Q: A tryptophan sits on a helix in the site this binder covers. What protein does it belong to?

A: The heme-degrading monooxygenase HmoA from Streptomycetaceae, which is the target. The structures and the effects of every mutation are computed predictions, not measurements.

Q: The target sequence, possibly just one domain, is: MVLEIAAMEIRAGAEDEFTAAYAEVRRSVLTHPGVHEIRLVRGVESTSRFMLLVEWEDVSTHEKFRQSEQFQTWRWTLAPYLAAPSQGEHYRDV

The starting minibinder, 92 residues long, is: EEFDFDRLSPREARRVLRQMRRERPQYFGLLYYDDDDWEFPSDEELTEADGERFLRKIRKFREAARQSPARRRAYRLFLRDLEETVREVRRQ

Predicted starting complex, target first:
């Protein structure tokens, strides 16, 4: 199991629309083999800052997802809401 | 009224692609990836064929926008950014 964490800065004023877009594409990603959980959390202090948390079976599962139509749908649907680039990193329990 | 990106020539599309890639990095990957292409050229290596590929990707986005309100809203935001970039390129 690996945890992907990505910070997402959203255009001011577009946060609610982003959340709705996320909810729509989340359903599709959850059907991909090896995706265990997806969470999106919103900053309390910085209300335009979000954190995406994705639990993958392993890194190779995430690599296969990056080659999928689901990933293209995810990126095209969500990227326009971003105010800045977003990058994810992978973590394991210690 | 929707910005008509289909009127961009492949040469102008190449210039717009270069500008967008530098100024709007949130679209990184979307502008270059397709089914078989995991490598992308440097700014200096962009060709008119890359401009045409860019236009094809935008057409795919337009078609997908018909499938849901979320995709339609995302497409409209993208078109706004695209139109702004075209104006900037034309001022150069």
């Amino acid at each position: 199991m690996v945890l992907e964490i990505a910070a997402m800065e959203i255009r001011a004023g577009a946060e609610d629309e982003f959340t709705a877009a996320y909810a729509e594409v989340r359903r599709s990603v959850l059907t991909h083999p090896g995706v265990h959980e997806i969470r999106l959390v919103r900053g309390v202090e910085s209300t335009s800052r979000f954190m995406l948390l994705v639990e993958w079976e392993d890194v190779s599962t995430h690599e296969k997802f990056r080659q999928s139509e689901q990933f293209q749908t995810w990126r095209w649907t969500l990227a326009p809401y971003l105010a800045a680039p977003s990058q994810g990193e992978h973590y394991r329990d210690v | 009224e929707e910005f008509d990106f289909d009127r961009l020539s492949p040469r102008e599309a190449r210039r717009v692609l270069r500008q967008m890639r530098r100024e709007r990095p949130q679209y990184f990957g979307l502008l270059y990836y397709d089914d078989d292409d995991w490598e992308f050229p440097s700014d200096e290596e962009l060709t008119e064929a890359d401009g045409e590929r860019f236009l094809r990707k935008i057409r795919k986005f337009r078609e997908a926008a018909r499938q849901s309100p979320a995709r339609r809203r995302a497409y409209r935001l993208f078109l706004r950014d695209l139109e702004e970039t075209v104006r900037e390129v034309r001022r150069q």

How do they meet?

A: The binder's second, third and fourth helices gather around target Trp76 and Pro80, and the fourth also reaches target Ala21, Glu24 and Arg11. All mutations are in the binder, and each step is built on and compared with the best design so far, the incumbent.

Q: Is the predicted effect of Tyr27→Trp + Phe28→Gln + Leu30→Ile + Arg71→Tyr on affinity positive, negative or null?

A: Strongly negative. In the starting design, Tyr27 rests on target Ala79 and Pro80, Phe28 grazes target Arg75, Leu30 covers target Arg75 and Trp76, and Arg71 lies along target Thr73 and Thr77. The variant has no reliable placement, so the contacts cannot single out a cause.

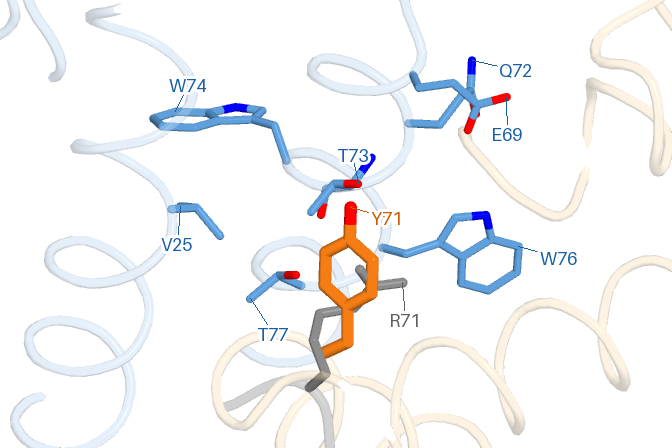
Arg71→Tyr is overlaid on the earlier pose near target Thr73 and Thr77, with the old side chain gray, the new one orange and target residues blue. In every panel, a dashed line is a polar contact in that particular model; the text goes by what most predictions agree on, which may be fewer bonds.

Q: What is the modelled binding consequence of Leu30→Val + Leu31→His + Ala74→Leu?

A: Decline, and a steep one. No dependable pose emerges. Ala74, on the fourth helix, sits against target Thr77 and Pro80, where leucine may lack room. But valine also shortens Leu30, and histidine adds polarity to a loop that skims target Trp76, so blame is uncertain.

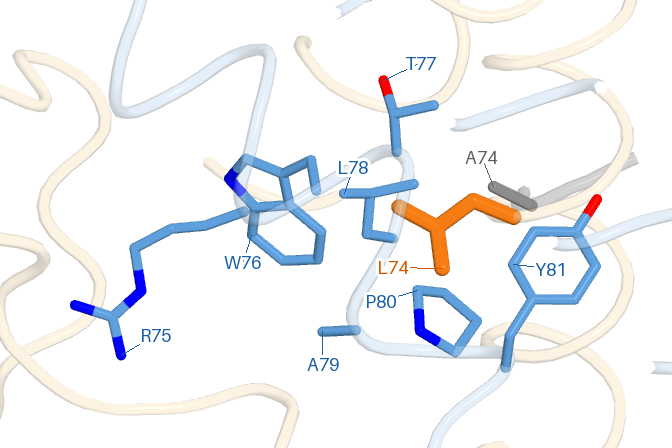
Ala74→Leu is overlaid on the earlier pose near target Thr77 and Pro80.

Q: Does predicted binding get worse or better with Phe61→Leu?

A: Most likely neither. Phe61, on the third helix, packs against target Trp76 and Pro80, while leucine reaches only the tryptophan. A smaller hydrophobic side chain apparently suffices, but the incumbent keeps Phe61.

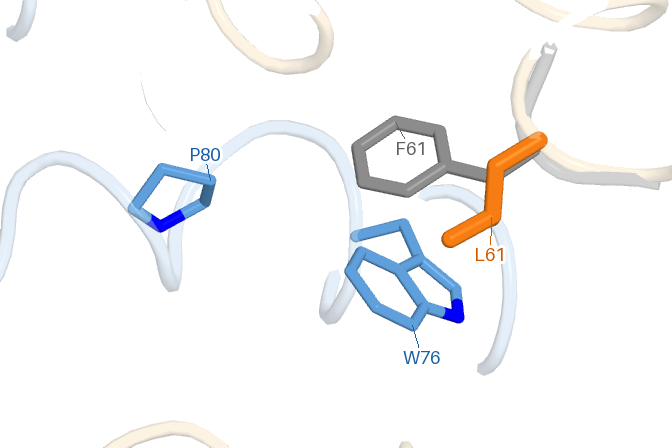
Phe61→Leu is shown with target Trp76 and Pro80.

Q: Would you expect Gln26→Arg + Arg71→Gln + Ala74→Phe to help this binder engage the target?

A: No, it should hinder engagement badly. Gln26 lies against target Leu82 in the incumbent, and Arg71 against target Thr73 and Thr77, but the variant's position is too uncertain to read. Crowding at binder position 74 is again plausible, though not isolated.

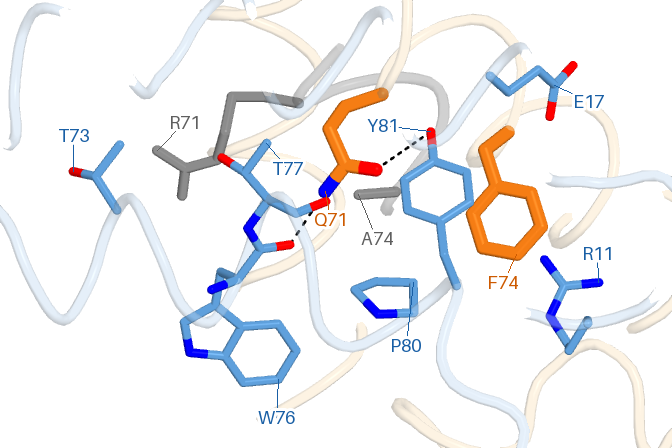
Arg71→Gln + Ala74→Phe is shown with target Thr73, Thr77 and Pro80.

Q: Is Phe28→Ile + Phe61→Ala + Phe78→Tyr predicted to be positive, negative or null for affinity?

A: Very negative, with no trustworthy pose. Phe61 and Phe78 both meet target Trp76 in the incumbent. Alanine removes most of one side chain and tyrosine adds a hydroxyl to the other, which may spoil that nonpolar cluster. The change at the more peripheral Phe28 could also contribute.

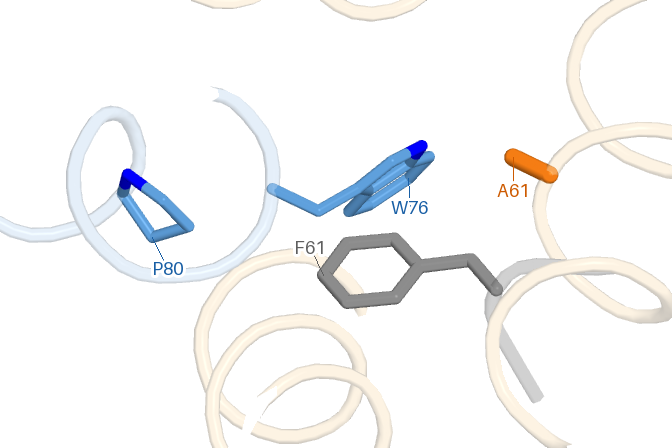
Phe61→Ala is shown with target Trp76 and Pro80.

Q: Give the predicted binding consequence of Ala70→Ser.

A: None. Ala70, early in the fourth helix, touches target Ala21 and Glu24 and hydrogen-bonds to the glutamate through its backbone. Serine also meets Ala21 and bonds to Glu24, so its hydroxyl seems to add little. Ala70 stays.

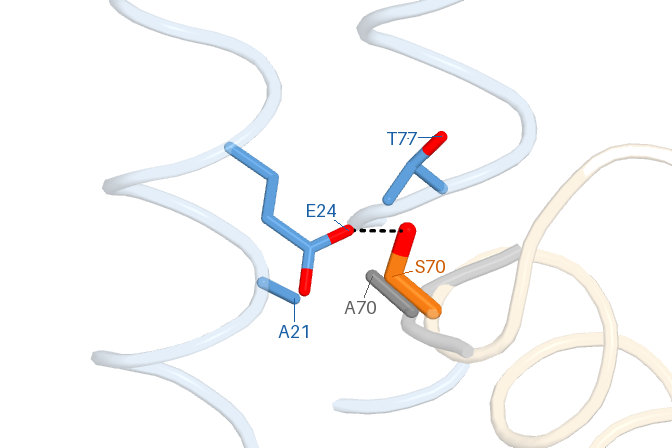
Ala70→Ser is shown with target Ala21 and Glu24.

Q: Is modelled binding worse or better with Leu30→Ile + Tyr33→Trp + Ala70→Arg?

A: Worse, most likely. Ile30 keeps leucine's contacts with target Arg75 and Trp76, but Trp33 loses the loop tyrosine's light touch on target Gln72 and Arg75. Arg70 lies over target Ala20 and Ala21 and gives up target Glu24, despite their opposite charges. Either loss might matter.

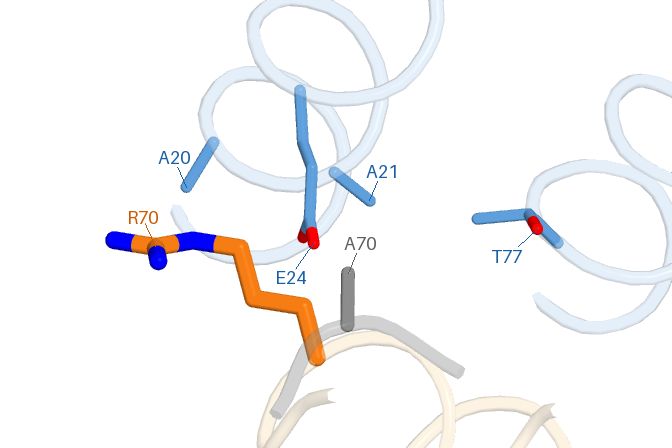
Ala70→Arg is shown with target Ala20, Ala21 and Glu24.

Q: Would you expect Asp81→Glu to help engagement?

A: No, it should hinder it. Both acids, on the fourth helix, form a salt bridge with target Arg11, but with glutamate the binder shifts. Binder Arg71 pairs with target Glu69 and meets target Trp76, and binder Arg73 pairs with target Glu24. Meanwhile, binder Ser68 loses its hydrogen bond to Glu24, and binder Ala70 its packing on target Ala21 and Glu24. The extra methylene seems to disturb a fit that new salt bridges cannot make up for.

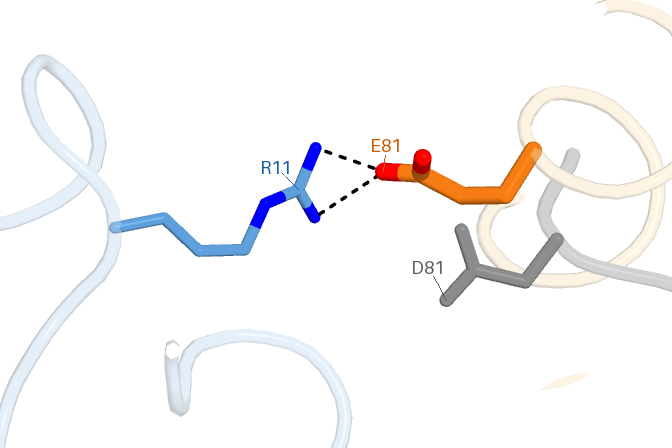
Asp81→Glu is shown with target Arg11.

Q: What sign does the predicted affinity change take with Phe61→Val + Ala70→Ile + Ala74→Gln + Phe78→Met?

A: Negative. The variant gives no credible arrangement to inspect. It removes aromatic rings from beside target Trp76 while enlarging the alanines facing target Ala21 and Pro80. Lost packing and crowding are both possible.

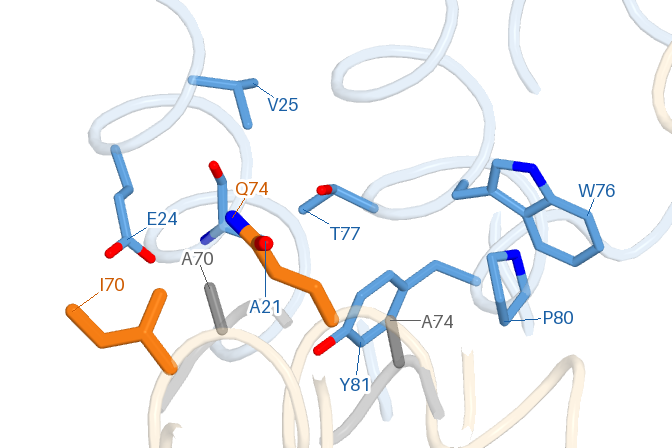
Ala74→Gln + Ala70→Ile is overlaid on the earlier pose near target Ala21, Glu24, Thr77 and Pro80.

Q: What verdict describes modelled binding after Phe78→Gln?

A: Decline. This mutation alone leaves the pose unresolved. Phe78 extends from the fourth helix onto target Trp76, and a polar amide is probably a poor replacement for that hydrophobic ring.

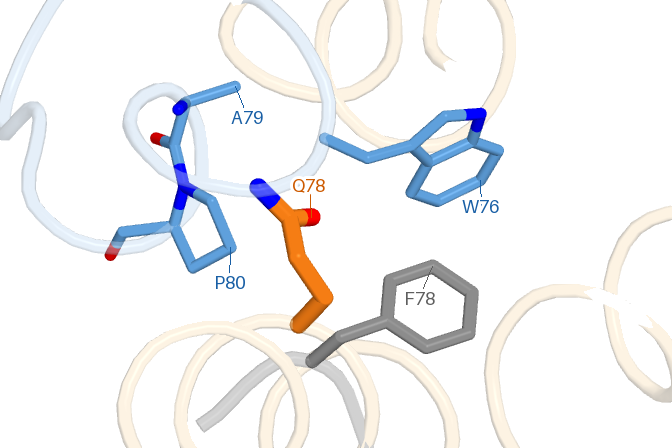
Phe78→Gln is overlaid on the earlier pose near target Trp76, Ala79 and Pro80.

Q: Does Ala70→Val make predicted binding worse or better?

A: Better, most likely, and this becomes the incumbent. Valine packs against target Ala21 and Glu24, though alanine's backbone hydrogen bond is gone. Since serine makes no difference here, the gain plausibly comes from a little more nonpolar bulk. In this design, binder Arg71 forms a salt bridge with target Glu24, and binder Phe78 only brushes target Pro80.

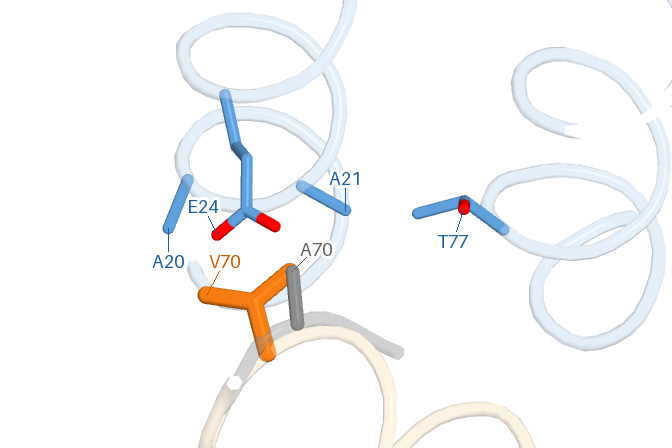
Ala70→Val is shown with target Ala21 and Glu24.

Q: Would you expect Leu30→Tyr + Ala74→Val + Phe78→Arg to help the binder engage?

A: No, it should hinder it severely. No convincing pose remains. Larger side chains replace Leu30, beside target Arg75 and Trp76, and Ala74, beside target Thr77 and Pro80, while a charge replaces Phe78. Any of these could upset this largely nonpolar contact.

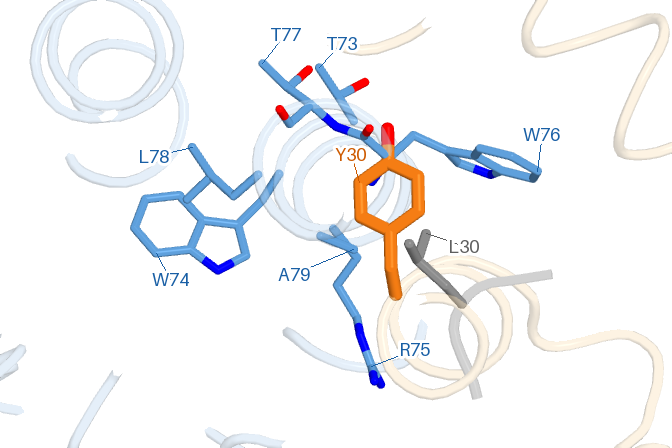
Leu30→Tyr is overlaid on the earlier pose near target Arg75, Trp76 and Ala79.

Q: Is the computed effect of Glu1→Asp + Tyr27→Leu + Lys57→Gln + Arg71→Leu on affinity positive, negative or null?

A: Positive, and all four are carried forward. Leu71 trades arginine's salt bridge with target Glu24 for packing on target Trp76 and Thr77. Leu27 eases away from target Ala79 and Pro80, Gln57 eases away from Trp76, and residue 1 makes no lasting contact in either form. The pose shifts, bringing binder Lys60 and Ala64 onto Trp76 and binder Phe78 onto Pro80. Better burial of the tryptophan is a reasonable explanation, but no single mutation can claim the gain.

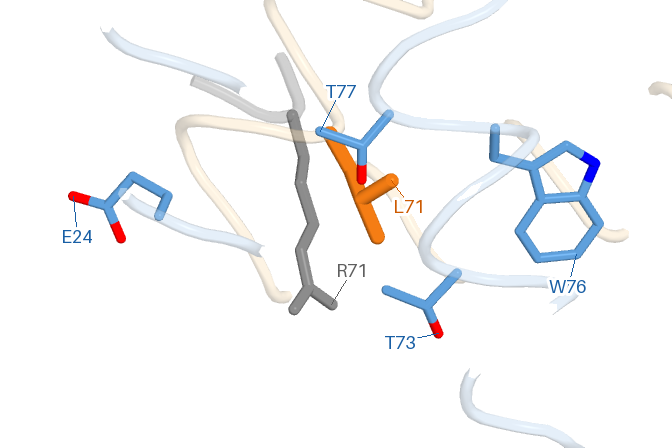
Arg71→Leu is shown with target Glu24, Trp76 and Thr77.

Q: Sum up the predicted binding consequence of Leu30→Phe + Tyr33→Phe + Leu71→Ala.

A: Decline, a large one. Phe30 stays on target Arg75 and Trp76 but exchanges target Pro80 for Ala79, and Phe33 adds target Phe71 to its contact with Gln72. Ala71 leaves Trp76 and scarcely reaches target Thr77, while binder Phe78 loses Pro80. Thinner central packing may outweigh the added contact at the edge.

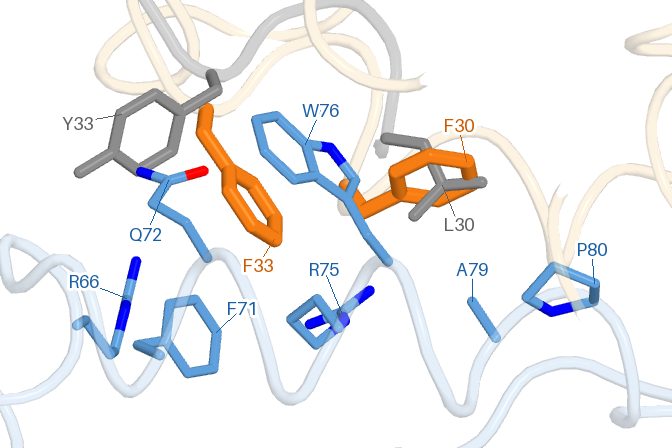
Leu30→Phe + Tyr33→Phe is shown with target Phe71, Gln72, Arg75 and Trp76.

Q: Is predicted binding worse or better with Leu30→Ala + Tyr33→Asn + Ser42→Pro?

A: Better, most likely, making this the incumbent. Leu30 covers target Arg75, Trp76 and Pro80; alanine keeps Pro80 and makes a backbone hydrogen bond to Trp76. Binder Leu31 gains a backbone bond to Arg75, and binder Gln26 packs on target Ala83 and bonds to its backbone. Asn33 only skims target Gln72 and Arg75, and loop position 42 has no stable contact before or after. Smaller side chains may let the main chain approach more closely, though the mutations are not tested separately.

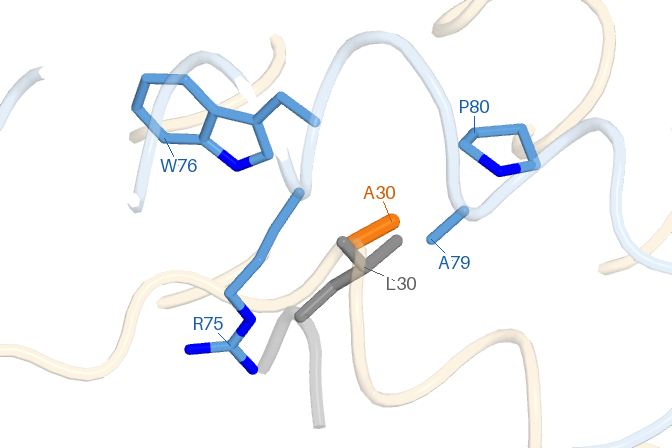
Leu30→Ala is shown with target Arg75, Trp76 and Pro80.

Q: Would you expect Lys60→Ser + Ala64→Val + Arg73→Gln + Phe78→Gln to help engagement?

A: No, it should hinder it greatly. On the third helix, Ser60 and Val64 both lose touch with target Trp76. Gln78 moves from target Pro80 to Trp76, while Gln73, like the arginine, just grazes target Tyr81. The binder shifts, its Gln26 losing target Ala83 and its Gly29 a backbone bond to target Arg75. New contacts from binder Leu27 and Tyr32 apparently do not compensate. Phe78→Gln is a suspect, being unfavorable alone in an earlier design.

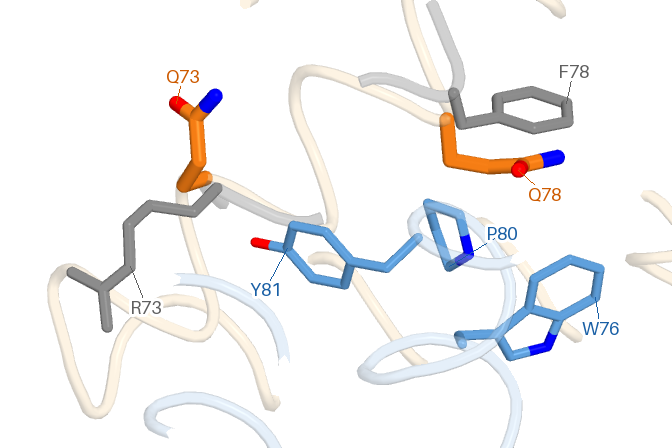
Phe78→Gln + Arg73→Gln is shown with target Trp76, Pro80 and Tyr81.

Q: Which design comes out best overall?

A: The one carrying Glu1→Asp + Tyr27→Leu + Leu30→Ala + Tyr33→Asn + Ser42→Pro + Lys57→Gln + Ala70→Val + Arg71→Leu. It has a confidently modelled interface and is predicted to bind far better than the start.

Its sequence is: DEFDFDRLSPREARRVLRQMRRERPQLFGALYNDDDDWEFPPDEELTEADGERFLRQIRKFREAARQSPVLRRAYRLFLRDLEETVREVRRQ

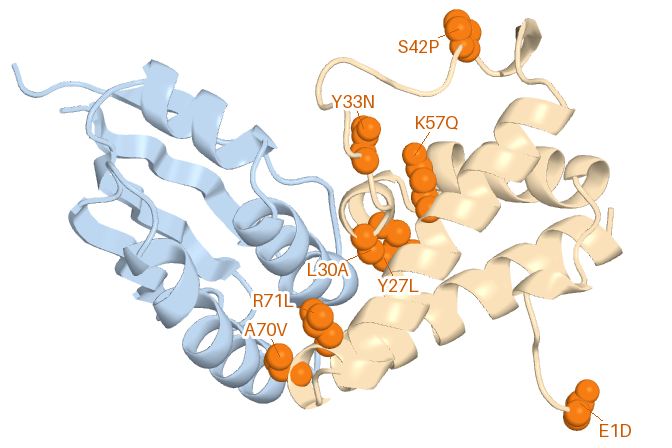
The final complex shows the target in pale blue, the binder in pale orange and side chains that differ from the start as orange spheres.

Q: What does this target want from a binder?

A: The predictions favor nonpolar cover for target Trp76, Thr77 and Pro80: phenylalanine or leucine at binder position 61, leucine at 71 and phenylalanine at 78, with alanines at 64 and 74. Binder Leu77 extends that cover to target Tyr81. Valine at binder position 70 suits target Ala21 and Glu24, and aspartate at 81 suits target Arg11.

On the other flank, the favored design has a small side chain at binder position 30, with backbone hydrogen bonds from binder residues 28 to 31 to target Arg75 and Trp76. Binder Gln26 bonds to the backbone of target Leu82 and Ala83.

The predictions argue against glutamine at binder position 78 and glutamate at 81. Larger residues at 74, aromatics at 30, and alanine or valine at 61 also appear only in poorer designs, though always alongside other mutations. Across these steps, close packing and backbone hydrogen bonds seem to count for more than extra salt bridges.